The target was the anti-anti-sigma factor from Paraoerskovia marina, possibly a single domain of it; proteins of this class take part in partner switching that controls sigma factors. Its sequence was MKRVHYLGSRPGIVLREREGESVVELWGEIDISLRAEAGEVMSDAVERGLPVVLDTRKVAFMDSTGIAFLVQFVTLGRERGFSVALPDPPAAVVDVLEIVGVQGLFATGPRVIRRQSA

The site on the target combined an oily surface with a charged edge. Two helical stretches, S64 to L76 and V96 to L105, supplied most of the nonpolar side chains, among them I67, A68, F69, V71, V96, I99, V100, V102 and L105. Nearby loops added the acids E29, D31 and D63, along with I32 and F61. The binder was a 65-residue minibinder with three helices. All structures were computed, and the effect of each sequence change was inferred from how a structure prediction model rated the interface, not from any measurement. The starting design was SSREERRRESRERLRRLREAAGRGGEEWVEEALRFLEPGVEAFGIPPDQREILEAVVRHYAERAQ

This is the structural model for those sequences.
Amino acid sequence: MKRVHYLGSRPGIVLREREGESVVELWGEIDISLRAEAGEVMSDAVERGLPVVLDTRKVAFMDSTGIAFLVQFVTLGRERGFSVALPDPPAAVVDVLEIVGVQGLFATGPRVIRRQSA
Amino acid sequence: SSREERRRESRERLRRLREAAGRGGEEWVEEALRFLEPGVEAFGIPPDQREILEAVVRHYAERAQ
Repeated sequence: MKRVHYLGSRPGIVLREREGESVVELWGEIDISLRAEAGEVMSDAVERGLPVVLDTRKVAFMDSTGIAFLVQFVTLGRERGFSVALPDPPAAVVDVLEIVGVQGLFATGPRVIRRQSA
Repeated sequence: SSREERRRESRERLRRLREAAGRGGEEWVEEALRFLEPGVEAFGIPPDQREILEAVVRHYAERAQ
């Protein structure tokens, strides 16, 4: 089924600077066509080093590219020492995160998981 | 290919992953990493970050069993 909550909209990924945090907004259909935007946002977020909020509430569809982006963001946050939150993800995002087995990365509460013993 | 075709292919990959998840164990971990591989390649994720990603996937897959 085609995406119905956005007519005429182009999908996107942007970083919005907020006081004390970086809000990464994603919307529409997230696929490889957004690779450049994803890379820039990720680089900018790393440079800022502030808590990241992944706002996916307007995402209509996400393929492996989009999921890899979300998971990589959390992974980088753990590596570089900034928190990453994914508040109120839509079903299109939750379903894929669950079946990939990484939904626990985005559970409520502190998301940084210490398993760097290896 | 068209956007609709890419979406269909993504849904097929998800179906395979869902079947592997039903069986669990290493098969699930392998299919999850395989599912993520196109995105990892698309972003050019460095090797050290890929190792962290793999460790995270394995950690949560083990807890889900």

The first candidate carried two substitutions in the starting design, R7Y in helix 1 and L36M in helix 2. It was about as likely to bind as the starting design, by the model, so the latter remained the running best. In the starting design, R7 formed a salt bridge with the target's E29, and L36 packed against the target's I67 and V100. The variant's contacts could not be placed with confidence. Methionine is, like leucine, nonpolar, which may be why position 36 tolerated the exchange.

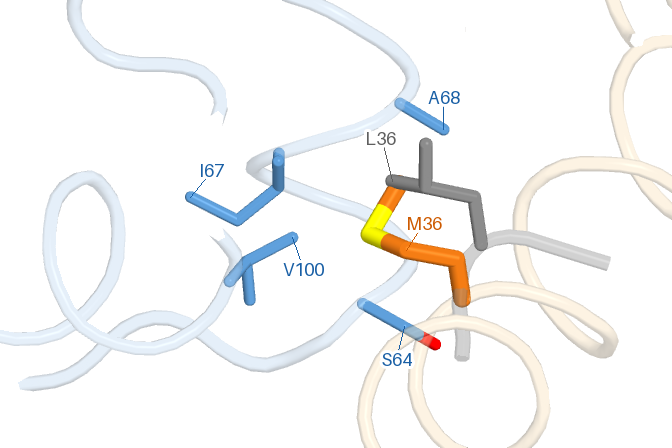
Close-up of L36M, with the old side chain in gray, the new one in orange and the target's S64, I67, A68 and V100 in blue. In every panel, a dashed line is a polar contact in that particular model; only those that persist from model to model count as bonds in the text.

Next came R7D in helix 1 with F35N in helix 2. This pair was less likely to bind, by the model, and was not carried forward. F35 had packed on the target's S64, V96 and V100, while R7 had paired with E29. No reliable contacts were available for the variant. Both exchanges were chemically unfavorable on paper: aspartate would face an acid of like charge, and asparagine is a polar replacement for an aromatic ring. The two effects could not be separated.

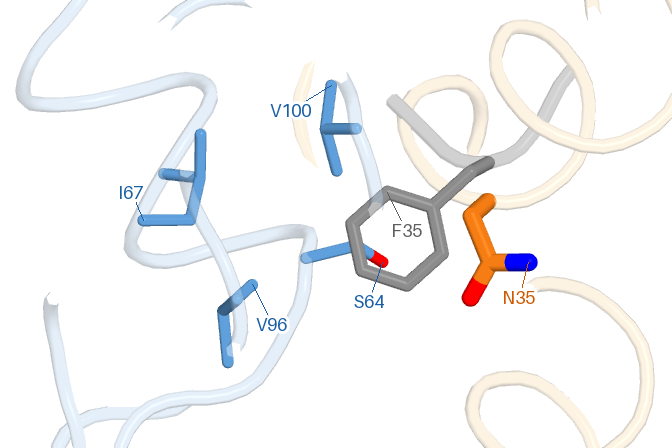
Close-up of F35N beside the target's S64, I67, V96 and V100.

The next candidate paired R6H with R7L, neighbors in helix 1. By the model it was neither more nor less likely to bind to any clear degree, and the running best stayed as it was. R6 had made no steady contact with the target; H6 hydrogen-bonded to the target's D63. L7 gave up the salt bridge with E29 and packed on the target's F61 instead. The new contacts probably made up for the lost charge pair.

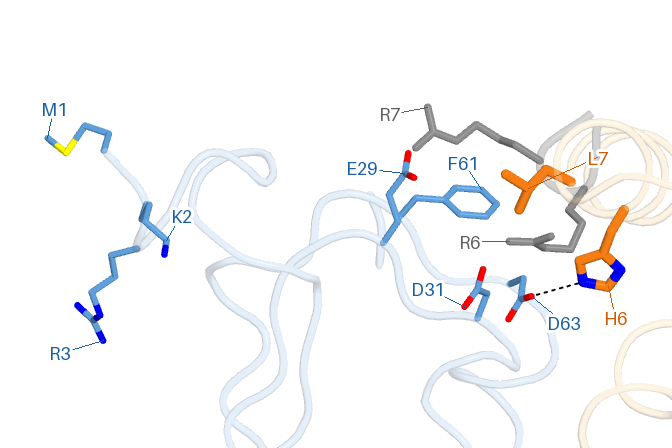
Close-up of R7L and R6H near the target's E29, D31, F61 and D63.

L17F in helix 1 and L36Y in helix 2 were then tried together. The candidate was less likely to bind, by the model, and was set aside. Both leucines had packed on the target's V100, L17 also touching I99 and L36 also touching I67. The modelled contacts of the variant were not trustworthy. Two bulkier aromatic rings may have been too large for this shared surface, though which one mattered more remained open.

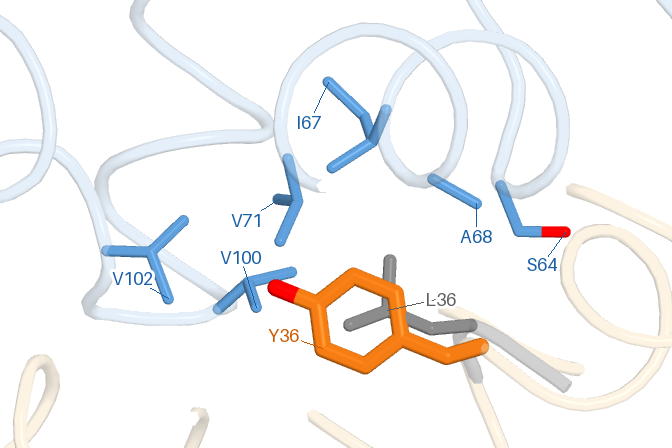
Close-up of L36Y among the target's S64, I67, A68, V71, V100 and V102.

A single substitution followed, Y60H in helix 3. It was much more likely to bind, by the model, and became the running best. Y60 had hydrogen-bonded to the backbone of the target's G104 and packed on G104 and L105. H60 instead hydrogen-bonded to the backbone of E98 and packed on G101. Elsewhere, S10 gained packing on the target's F61, while A42 lost I32 and I45 lost most of its hold on Q72. Histidine's smaller polar ring may have suited this stretch of exposed backbone better, but the contacts alone did not account for so large a gain.

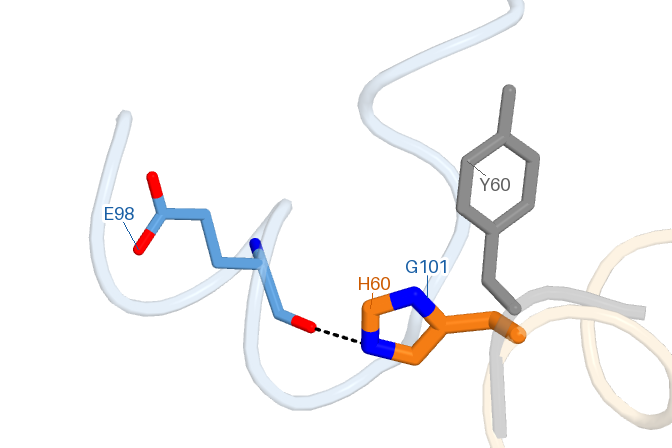
Close-up of Y60H beside the target's E98 and G101, with the old binder laid onto the new pose.

On that background, A21Q in helix 1, A32I in helix 2 and I45A in the loop before helix 3 were combined. The result was much less likely to bind, by the model, and the Y60H design was kept. Q21 lost the packing that A21 had made on the target's I99, I32 still packed on V100, and A45 kept only a slight touch on Q72. The whole pose shifted. R3, R6 and R13 gained contacts with the target's E29, D31 and S64, but L17 lost V100 and W28 lost its hydrogen bond to the backbone of I99. The larger side chains at positions 21 and 32 may have disturbed a close fit; the trial could not say which substitution did the harm.

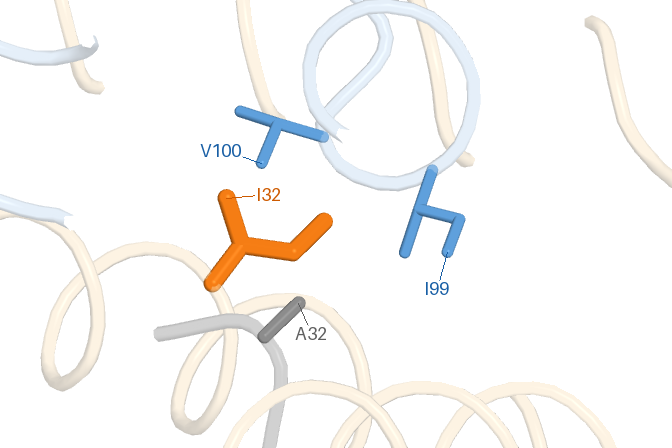
Close-up of A32I against the target's I99 and V100.

W28I and A42D, both in helix 2, were tested next. By the model, binding became much less likely, and neither was carried forward. W28 had hydrogen-bonded to the backbone of the target's I99 and packed on that residue; I28 only grazed it. D42 gained a hydrogen bond to the target's T65 and packing on I32, but the hydrogen bond from the backbone of A42 to R35 was gone. L17 and A21 also lost contacts with V100 and I99, respectively. Isoleucine's side chain cannot hydrogen-bond, which probably contributed, although A42D was changed at the same time.

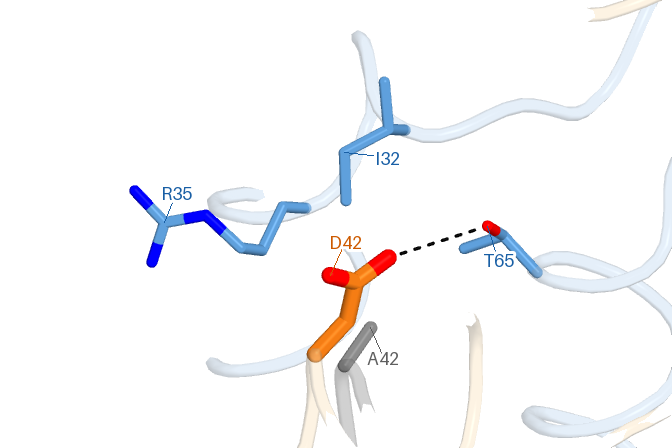
Close-up of A42D near the target's I32, R35 and T65.

Three substitutions then came together: S10T in helix 1, I45F in the loop and E51R in helix 3. This candidate was more likely to bind, by the model, and became the running best. T10 packed on the target's D63 where S10 had packed on F61. F45 settled firmly on A68 and Q72, which I45 had only brushed. Position 51 made no steady contact with the target before or after. The larger nonpolar surface of phenylalanine was a plausible source of the gain, but the trial did not isolate it.

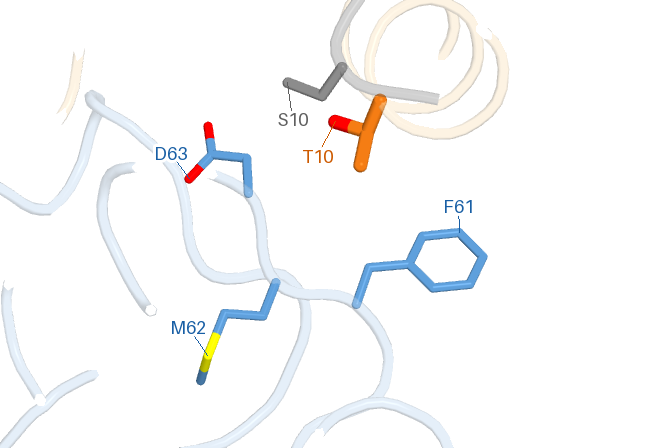
Close-up of S10T beside the target's F61, M62 and D63.

L53Y and V56A, both in helix 3, were added to that design. The pair was more likely to bind, by the model, and was carried forward. L53 had made only weak contact with the target's V71 and V102; Y53 packed properly on V71. A56 kept V56's packing on L105 but not that on V102, and F35 lost a backbone hydrogen bond to S64. Tyrosine's larger aromatic surface may have outweighed these losses, though credit could not be divided between the two changes.

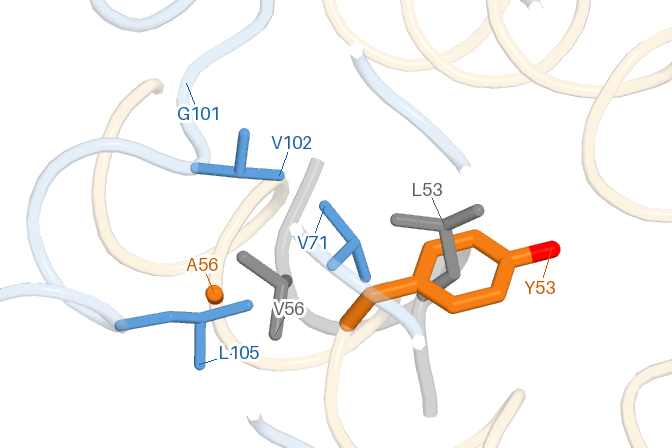
Close-up of V56A and L53Y near the target's V71, G101, V102 and L105.

The next candidate changed one residue, L36T in helix 2. It was much less likely to bind, by the model, so the running best stood. L36 had packed on the target's I67 and V100; T36 kept only V100. F35 lost its packing on S64 and Q49 its hydrogen bond to T75, while the backbone of G39 gained a hydrogen bond to S64. Threonine is smaller and more polar than leucine, a likely handicap against this nonpolar surface.

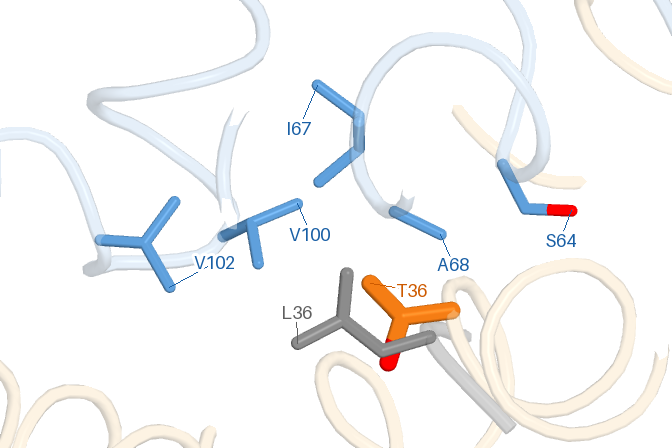
Close-up of L36T among the target's S64, I67, A68, V100 and V102.

F43L in helix 2 was then combined with Q49P in helix 3. Binding was much less likely, by the model, and the pair was dropped. F43 had packed on the target's A38, T65, A68 and F69, and its backbone had hydrogen-bonded to Q72. Q49 had hydrogen-bonded to T75 and packed on T75 and L76. No dependable contacts were modelled for either replacement. Proline cannot make the side-chain hydrogen bond that glutamine did, but the share owed to F43L was unknown.

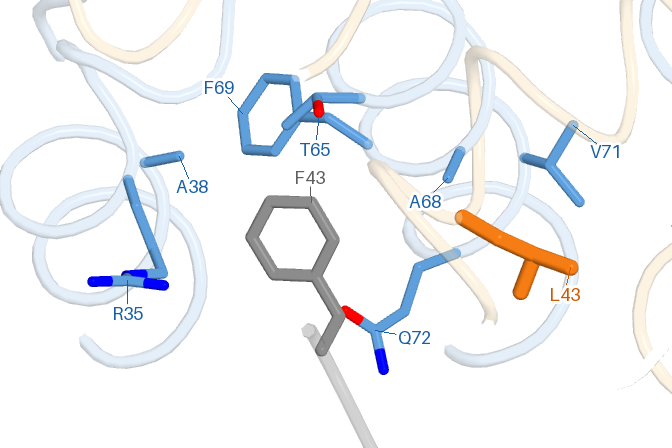
Close-up of F43L, laid onto the earlier design's pose, with the target's R35, A38, T65, A68, F69, V71 and Q72.

Another triple candidate carried F35L in helix 2 with A56V and H59R in helix 3. It too was much less likely to bind, by the model, and the running best was unchanged. F35 had packed on the target's S64, V96 and V100, and A56 on L105, while H59 had made no steady contact. The variant's own contacts were too uncertain to read. Loss of the aromatic ring at position 35 may have hurt, but nothing in the trial singled it out.

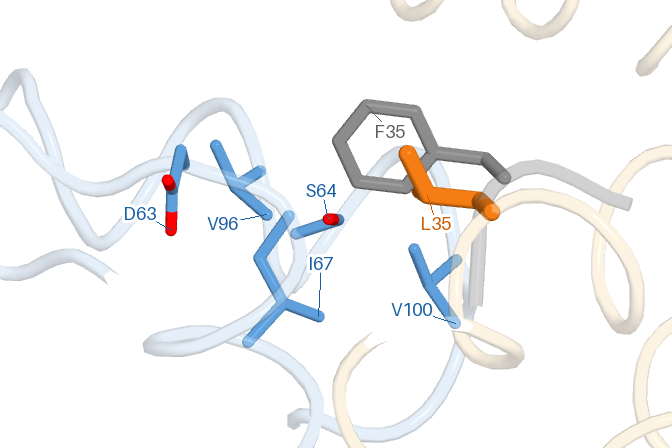
Close-up of F35L beside the target's D63, S64, I67, V96 and V100.

R6Y in helix 1 and I52H in helix 3 came next. Together they were less likely to bind, by the model, and were not kept. In the running best, R6 formed a salt bridge with the target's D31 and packed on I32. Y6 packed on D31 and D63 and hydrogen-bonded to D63. H52 made only faint contact with T75, R78 and L105, where I52 had packed on T75, and Q49 lost its hydrogen bond to T75. Exchanging a positive charge for a neutral ring beside acids was probably a cost, although I52H may have added its own.

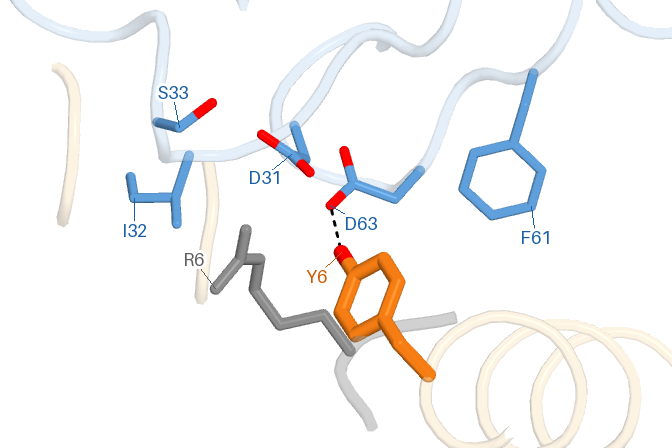
Close-up of R6Y near the target's D31, I32, S33, F61 and D63.

I52V and A56E, both in helix 3, followed. The pair was more likely to bind, by the model, and became the running best. V52 kept the packing on the target's T75. E56 packed on V102, G104 and L105, whereas A56 had reached only L105. F35 gained packing on D63, and the backbone of G39 a hydrogen bond to S64; Q49 lost its hydrogen bond to T75 and its packing on L76. The longer side chain at position 56 probably helped by covering more of the target, though I52V was not tested apart from it.

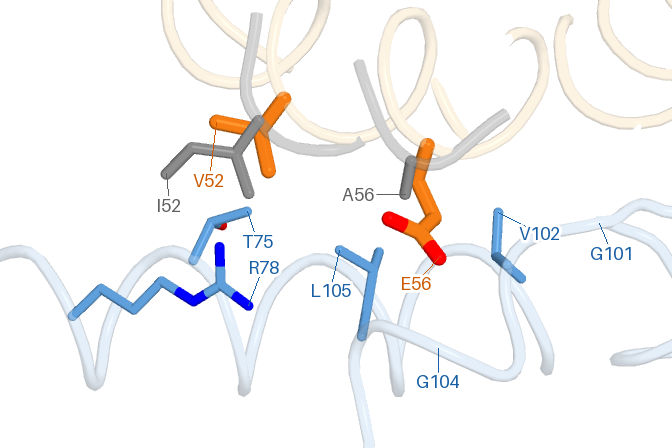
Close-up of A56E and I52V among the target's T75, R78, G101, V102, G104 and L105.

A single substitution in helix 1, L17I, was then made. It was much less likely to bind, by the model, and L17 was retained. L17 had packed on the target's I99 and V100; I17 held only I99. A21 lost I99, F35 lost D63, and the backbone of G39 lost S64. A new hydrogen bond from E56 to the backbone of G104 did not compensate. Leucine and isoleucine are equally oily, so the difference probably lay in shape.

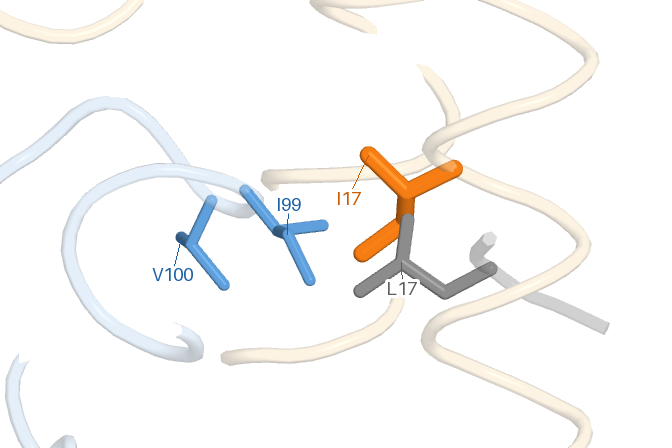
Close-up of L17I against the target's I99 and V100.

F35L and F43I, both in helix 2, were tried together. The candidate was less likely to bind, by the model, and both phenylalanines stayed. L35 packed only on the target's V100, where F35 had also covered D63, S64 and V96. I43 kept T65, A68 and F69 but lost A38. R3 gained a salt bridge with D31, and Q49 exchanged a hydrogen bond to Q72 for one to T75. Two smaller side chains probably left part of the surface uncovered.

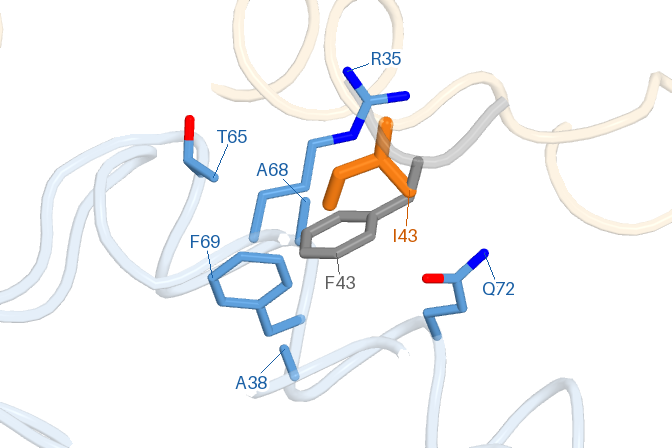
Close-up of F43I beside the target's R35, A38, T65, A68, F69 and Q72.

F45Y in the loop was paired with E56K in helix 3. This was much less likely to bind, by the model, and the running best remained in place. Y45 gained a hydrogen bond to the backbone of the target's A68 and still packed on Q72, but lost V71. K56 kept L105 and gave up V102 and G104. Q49 and V52 both lost their packing on T75. The reduced nonpolar contact probably mattered, but the two substitutions could not be told apart.

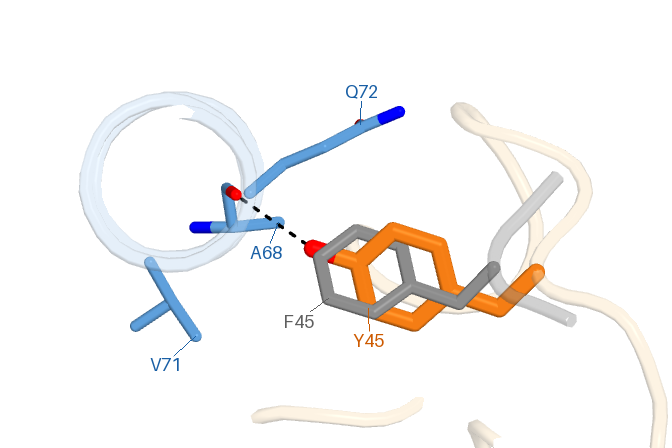
Close-up of F45Y near the target's A68, V71 and Q72.

The overall best was therefore the design that had gained I52V and A56E, on top of Y60H, S10T, I45F, E51R, L53Y and the since-replaced V56A. It was much more likely to bind than the starting design, by the model. Its sequence was SSREERRRETRERLRRLREAAGRGGEEWVEEALRFLEPGVEAFGFPPDQRRVYEAEVRHHAERAQ

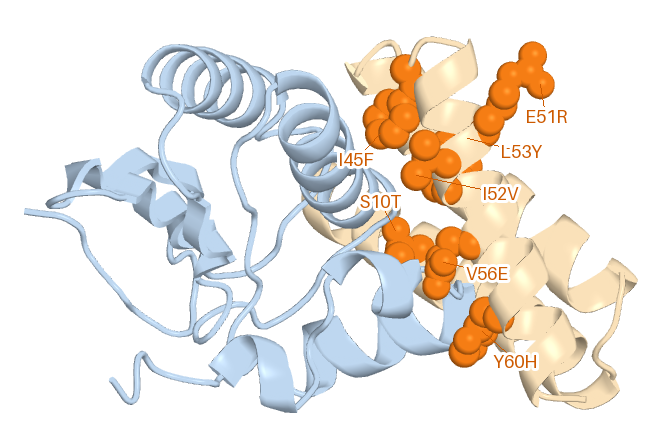
The whole final complex, with the target in pale blue, the binder in pale orange and the side chains that differ from the start shown as orange spheres.

Taken together, the predictions favored a binder that laid a nonpolar face across the target's two helical stretches. The clearest lessons came from single substitutions. Position 17 favored leucine over isoleucine, against I99 and V100. Position 36 favored leucine over threonine, against I67 and V100; methionine passed there alongside another change. Position 60 favored histidine over tyrosine, near the backbone of E98.

Other preferences rested on combined changes and were less certain. Phenylalanine seemed best kept at 35 and 43, since every candidate that replaced either one fared worse. Position 45 appeared to want phenylalanine on A68, V71 and Q72, and position 53 tyrosine on V71. At 56, glutamate appeared in a gain and lysine in a loss. Tryptophan at 28 and alanine at 21, 32 and 42 were also safest left alone.

Along the acidic edge, arginine at 6 and 7 suited D31 and E29, although neutral replacements at 7 were tolerated in pairs. The predictions advised against placing an acid at 7, polar side chains at 35 or 36, or larger side chains at the alanine positions facing I99 and V100.